Engineer: The target is a small heat shock protein (SHSP) domain from Clostridium. The site spans several strands, with nearby loops and a helical stretch.

The target sequence is: MKENLLDLNKLNKNKNPIINIVDKDKFYDIYIFLQDLTKEEILIKYVNNFLVLNLSLKSKENLLYKFKRIFYLKNVDIDRVQNSVHANLVYIKIPKGS

The starting minibinder, 81 residues long, is: NLIMLTFMEVIILFKLLIQLTKEIRALKREVRRLEKEGKDPKKAALFKQYLKETKAQYKKPEVDYNDFVDAYIELVKEANQ

Modelled complex:
């Protein structure tokens, strides 16, 4: 019997990244799951205790997608923010200030 | 295991909803603060737009749990090296 992946895939084939943030003592961790997209560009701004994340993503068909997410994060040291990419996961480490 | 996948789906969705609710509440407070101060109407409009964008995300969470699980496990392994 063929699995009904069409219905699950329609719901799960939304190309929006899945974002999870963890608040730790000395930093925030942001995990971004890209699914079927690759990261082209990541731009991070910090305004009035809000971290503004802008992602430019590309599909396998070379279509460009833009995604924005806004986080309320106090006491961010924006100059020490780091990010890395591993497979379908983008990791952003956001140190808190002293 | 279908039960494991369903459980992970619930956890991920619950965390997403909690985070979006937190951001929406904070954005509403910041909009009210900027409007009360009345010193920077462009920034108040910017944060109203941020609030609108974030509310739109609240209604459309979708996830590929197999890709999520695989990527999360890989990241945990790398972080523990």
């Amino acid at each position: 019997m063929k699995e009904n992946l069409l219905d699950l895939n329609k719901l799960n084939k939304n190309k929006n990244p899945i974002i999870n943030i963890v608040d730790k003592d000395k930093f925030y961790d942001i995990y971004i799951f890209l699914q079927d997209l690759t990261k082209e560009e990541i731009l991070i701004k910090y305004v009035n205790n809000f971290l503004v994340l802008n992602l430019s993503l590309k599909s396998k068909e070379n279509l460009l997608y833009k995604f924005k997410r806004i986080f309320y994060l106090k006491n961010v040291d924006i100059d020490r923010v780091q990010n890395s990419v591993h497979a379908n996961l983008v990791y952003i480490k956001i140190p808190k200030g002293s | 295991n279908l039960i494991m996948l369903t459980f992970m789906e619930v956890i991920i969705l619950f965390k997403l909803l909690i985070q979006l609710t937190k951001e929406i509440r904070a954005l509403k407070r910041e909009v009210r603060r900027l409007e009360k101060e009345g010193k920077d109407p462009k920034k108040a409009a910017l944060f109203k737009q941020y609030l609108k964008e974030t509310k739109a995300q609240y209604k459309k969470p979708e996830v590929d749990y197999n890709d999520f699980v695989d990527a999360y496990i890989e990241l945990v392994k790398e972080a523990n090296q």

How does the binder mutation E23D fare?

Analyst: Every structure and binding effect here is computed, not measured. E23D gives a better predicted binder and becomes the current lead. Like glutamate, this helix 1 aspartate pairs with target Arg69 and touches Phe71, but it adds a hydrogen bond to the target's Tyr72 backbone. The shorter acid probably fits more neatly.

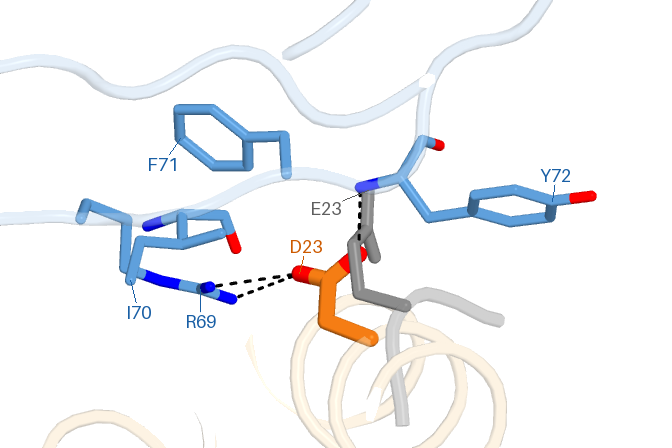
E23D near target Arg69, Phe71 and Tyr72, with the old side chain gray, the new one orange and target residues blue. Only one of the repeated predictions is pictured each time, with dashes for its possible hydrogen bonds; the description keeps to bonds found in a majority of the models.

Engineer: What about L16D, on the same helix?

Analyst: It is computed to be favorable and is carried forward. Leucine's contact with target Ile19 gives way to a salt bridge with Arg69, suggesting that this arginine can accommodate a second acid.

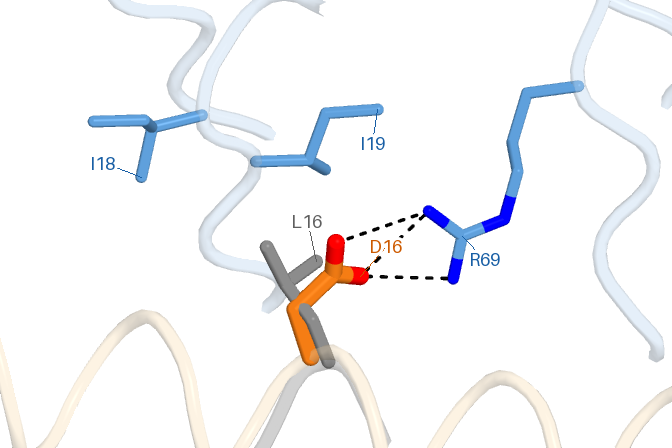
L16D beside target Ile18, Ile19 and Arg69.

Engineer: And L13R, E30T and Y50F together?

Analyst: Predicted binding is about the same, so the lead stays. On helix 1, position 13 loses target Leu11 and position 30 loses its hydrogen bond to target Asn48. On helix 2, position 50 still meets target Val52, Lys68 and Ile70. The individual effects cannot be separated.

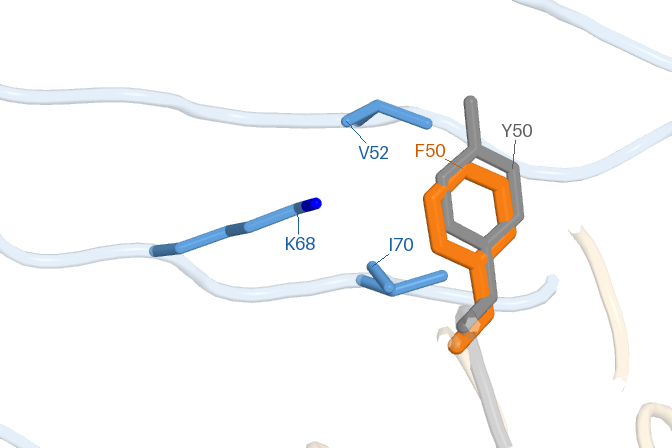
Y50F with target Val52, Lys68 and Ile70.

Engineer: What does T6V do?

Analyst: It is computed to be neutral and is not kept. Early in helix 1, valine rests against target Leu6, which threonine only grazes, without evident benefit.

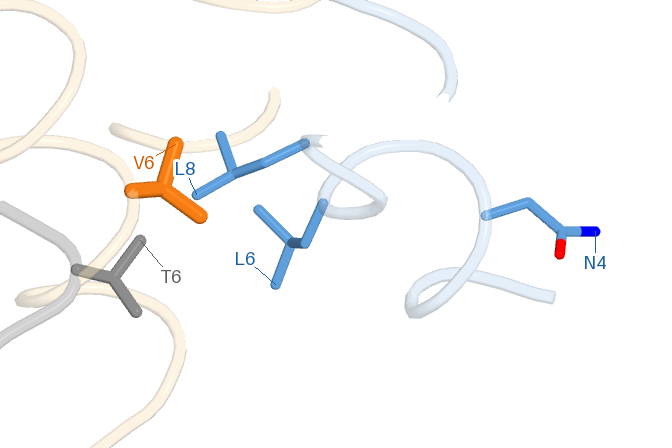
T6V near target Asn4, Leu6 and Leu8.

Engineer: How about D23I?

Analyst: That variant is a far poorer predicted binder. Isoleucine touches target Ile70 and Phe71 but cannot make the Arg69 salt bridge or the Tyr72 backbone bond. The binder shifts and sheds other helix 1 contacts, plausibly because that polar anchor is gone.

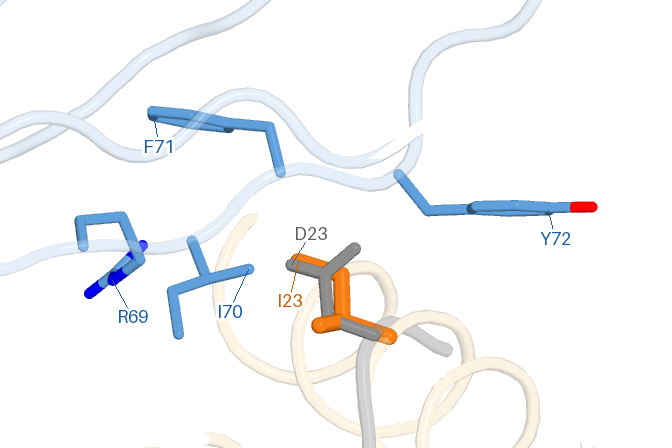
D23I among target Arg69, Ile70, Phe71 and Tyr72.

Engineer: And R29V, further along helix 1?

Analyst: Predicted binding hardly changes, and the lead stands. Arginine only brushes target Tyr72 and valine has no lasting contact, so little seems at stake.

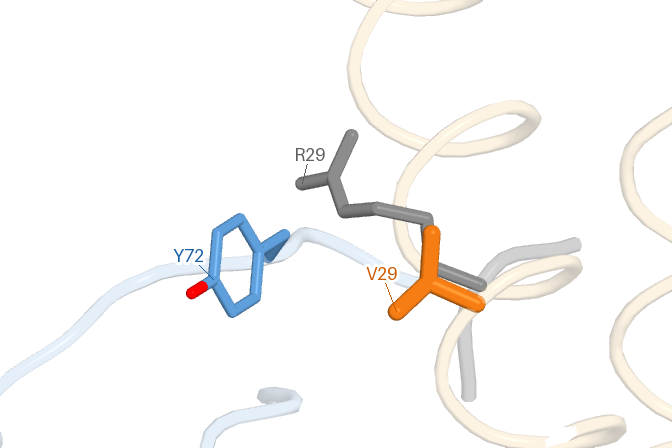
R29V beside target Tyr72.

Engineer: What happens with F47I, on helix 2?

Analyst: It is computed to be strongly unfavorable. Phenylalanine lies against target Val47, Asn48 and Phe50, whereas the isoleucine variant cannot be placed reliably on the target. A smaller, branched side chain probably cannot replace the ring's broad surface.

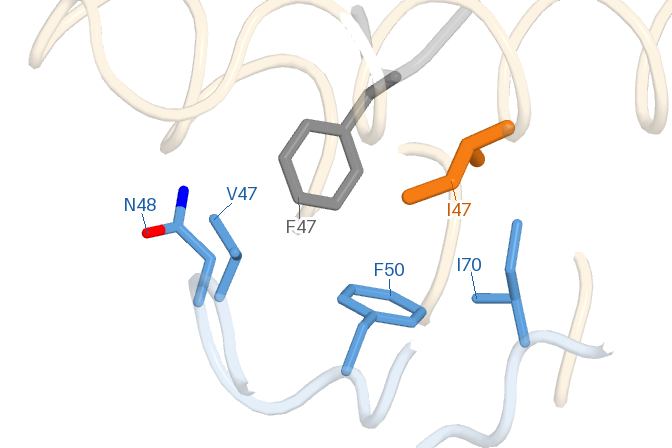
F47I overlaid on the lead's pose, with target Val47, Asn48, Phe50 and Ile70.

Engineer: What about D23N?

Analyst: It makes a poorer predicted binder. Asparagine keeps target Phe71 and bonds to the backbone of Ile70 instead of Tyr72, but loses the Arg69 salt bridge. Its size resembles aspartate's, so charge likely matters, while its hydrogen bonding may explain why it suffers less than isoleucine.

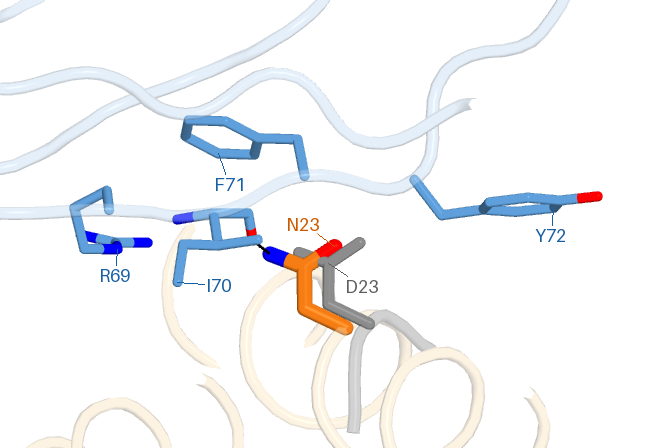
D23N with target Arg69, Ile70, Phe71 and Tyr72.

Engineer: How does K43M compare?

Analyst: It is about level in predicted binding and is left aside. This helix 2 position trades a hydrogen bond to target Asn48 for nonpolar contact with Val47, apparently an even exchange.

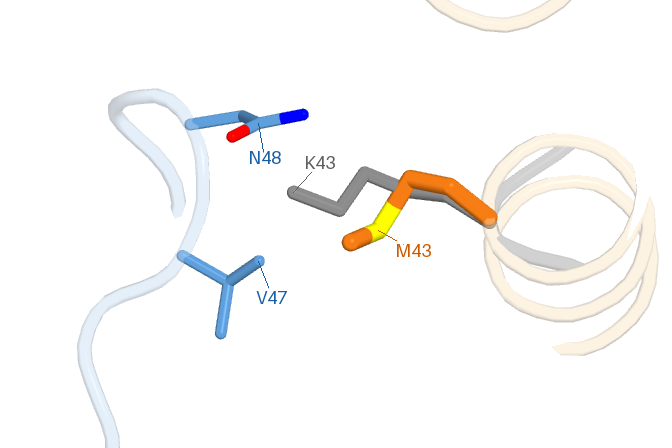
K43M near target Val47 and Asn48.

Engineer: And V63Y?

Analyst: The computed effect is neutral, so valine stays. Either side chain reaches from helix 2 to target Leu11, and the larger ring brings no evident advantage.

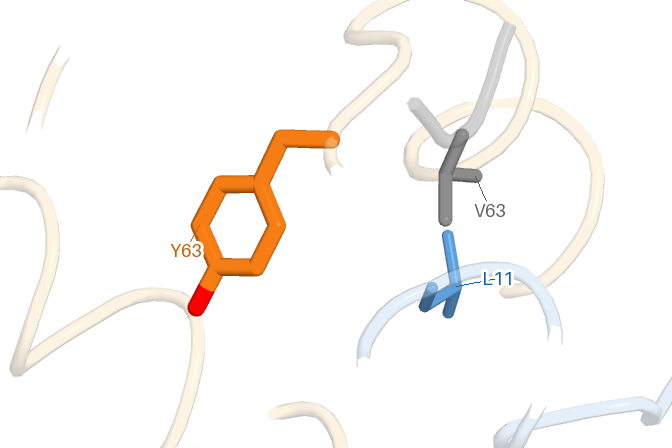
V63Y beside target Leu11, with the old binder overlaid on the new pose.

Engineer: What does E30M do?

Analyst: It is computed to be unfavorable. Methionine keeps contact with target Phe50 but drops the Asn48 hydrogen bond, and binder Lys15 loses its bond to the target's Ile21 backbone. The neutral variant containing E30T also lacks the Asn48 bond, so that loss alone may not explain it.

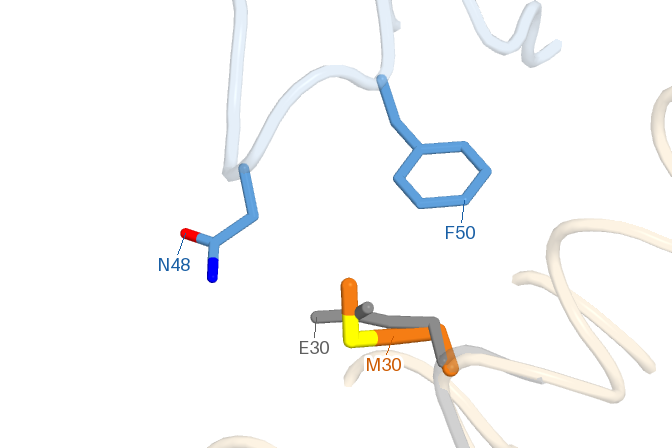
E30M with target Asn48 and Phe50.

Engineer: How about D64Q, on helix 2?

Analyst: This is a better predicted binder and becomes the current lead. Aspartate has no stable partner, while glutamine nestles against target Asn14 and Asn16, hydrogen bonding to the latter's side chain and backbone. The binder shifts, bringing its Lys60 against that loop too. A longer amide that both donates and accepts hydrogen bonds plausibly suits these asparagines.

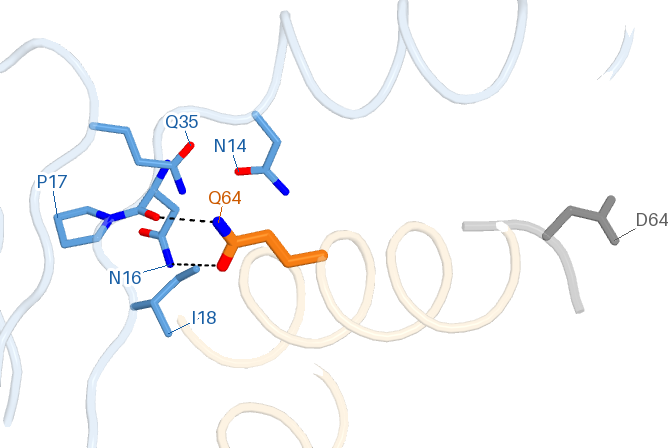
D64Q near target Asn14 and Asn16, with the old binder overlaid on the new pose.

Engineer: And A26V, on helix 1?

Analyst: The result is a poorer predicted binder. Valine touches target Phe50 and Tyr72 as alanine does, but the binder moves and its Gln64 loses the bond to the target's Asn16 backbone. The space may be too tight for extra bulk.

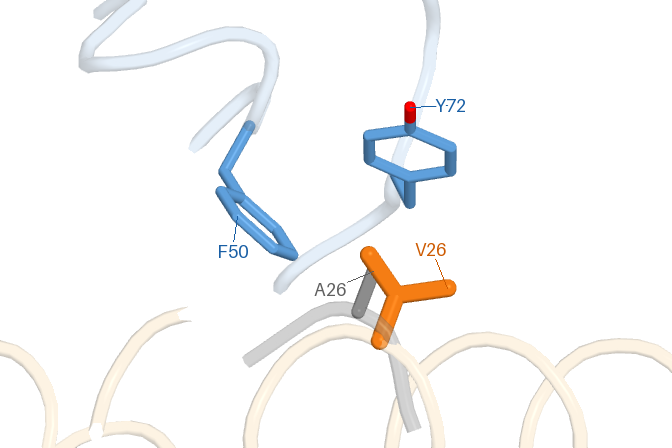
A26V beside target Phe50 and Tyr72.

Engineer: What about its neighbor, with L27F?

Analyst: That is computed to be highly unfavorable. The ring keeps leucine's partners, target Phe50 and Ile70, yet the binder repositions, and its Lys60 and Gln64 each lose a contact with target Asn16. Crowding is again a reasonable inference.

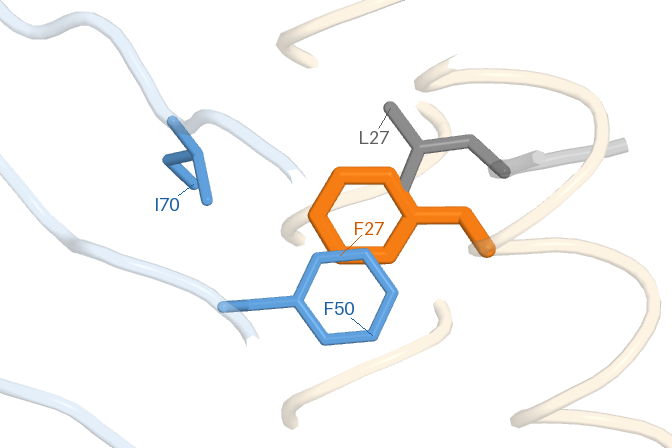
L27F with target Phe50 and Ile70.

Engineer: How do E9I, L46E and P61V fare together?

Analyst: They yield a better predicted binder, and all three enter the current lead. On helix 2, Glu46 forms a salt bridge with target Lys45, where leucine has no lasting contact. Positions 9 and 61 still only skim target Ile18 and Asn16, respectively, while binder Gln64 gains a hydrogen bond to target Asn12. The new charge pair may contribute, but no variant isolates it.

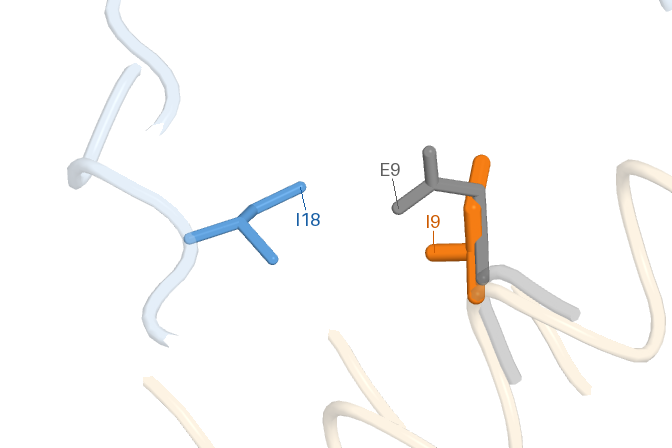
E9I beside target Ile18.

Engineer: What does E53K do?

Analyst: Predicted binding is essentially unchanged, so glutamate remains. This helix 2 position loses its salt bridge to target Lys68 but still lies against it. The contacts do not explain why reversing the charge is tolerated.

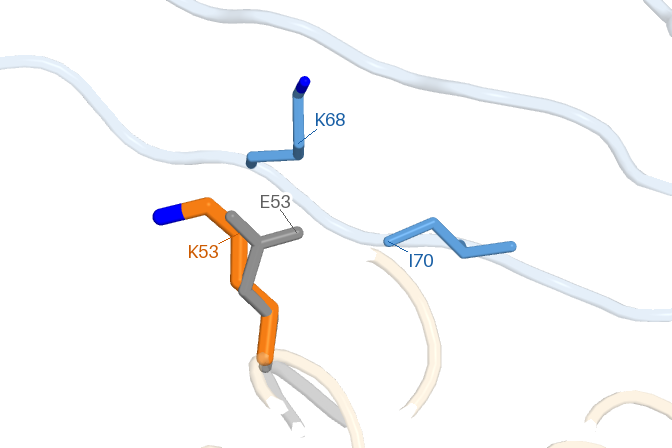
E53K near target Lys68 and Ile70.

Engineer: And E78W?

Analyst: It is computed to be neutral and is not adopted. Near the end of helix 2, glutamate touches target Lys2 and tryptophan finds no steady partner, suggesting a dispensable contact.

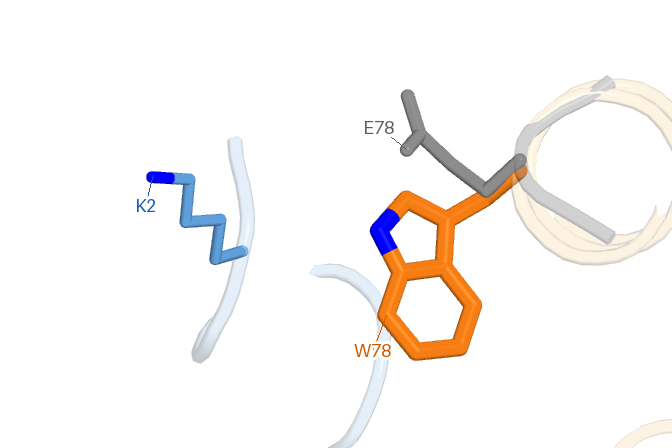
E78W with target Lys2.

Engineer: How about K43N?

Analyst: It is neither a better nor a poorer predicted binder, so the lead holds. In this lead, lysine only grazes target Val47 and Asn48, and asparagine just brushes Asn48.

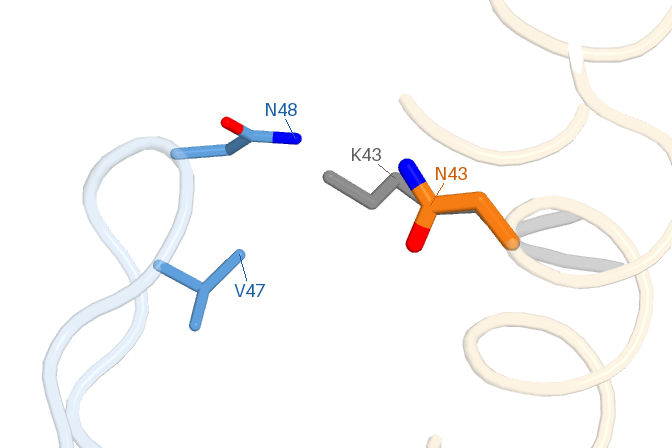
K43N near target Val47 and Asn48.

Engineer: Which design ranks best overall?

Analyst: The one carrying E9I, L16D, E23D, L46E, P61V and D64Q, a far better predicted binder than the start, with a confidently modelled interface.

Its sequence is: NLIMLTFMIVIILFKDLIQLTKDIRALKREVRRLEKEGKDPKKAAEFKQYLKETKAQYKKVEVQYNDFVDAYIELVKEANQ

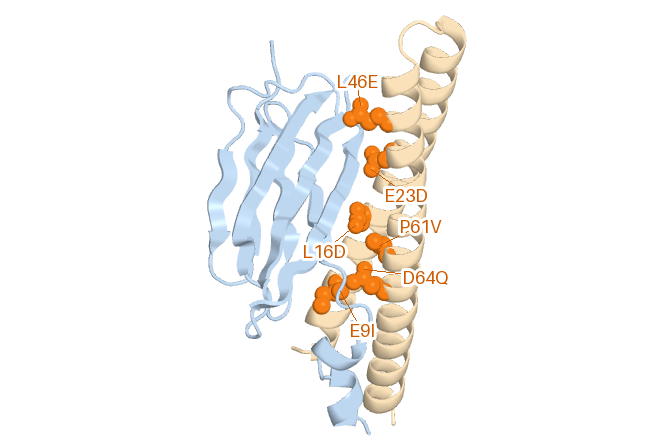
The final complex, with the target pale blue, the binder pale orange and side chains that differ from the start as orange spheres.

Engineer: What does this target want from a binder?

Analyst: The predictions favor aspartates at binder positions 16 and 23, both pairing with target Arg69. Around target Phe50, they favor a close fit from the binder's small Ala26, aliphatic Leu27 and aromatic Phe47, with glutamate preferred over methionine at position 30. They also favor glutamine at position 64, facing the target's asparagine-rich loop, and possibly an acid at 46, opposite target Lys45.

The substitutions at binder positions 6, 29, 43, 53, 63 and 78 make little computed difference. The predictions argue against removing the charge at 23, adding bulk at 26 or 27, or giving up the ring at 47.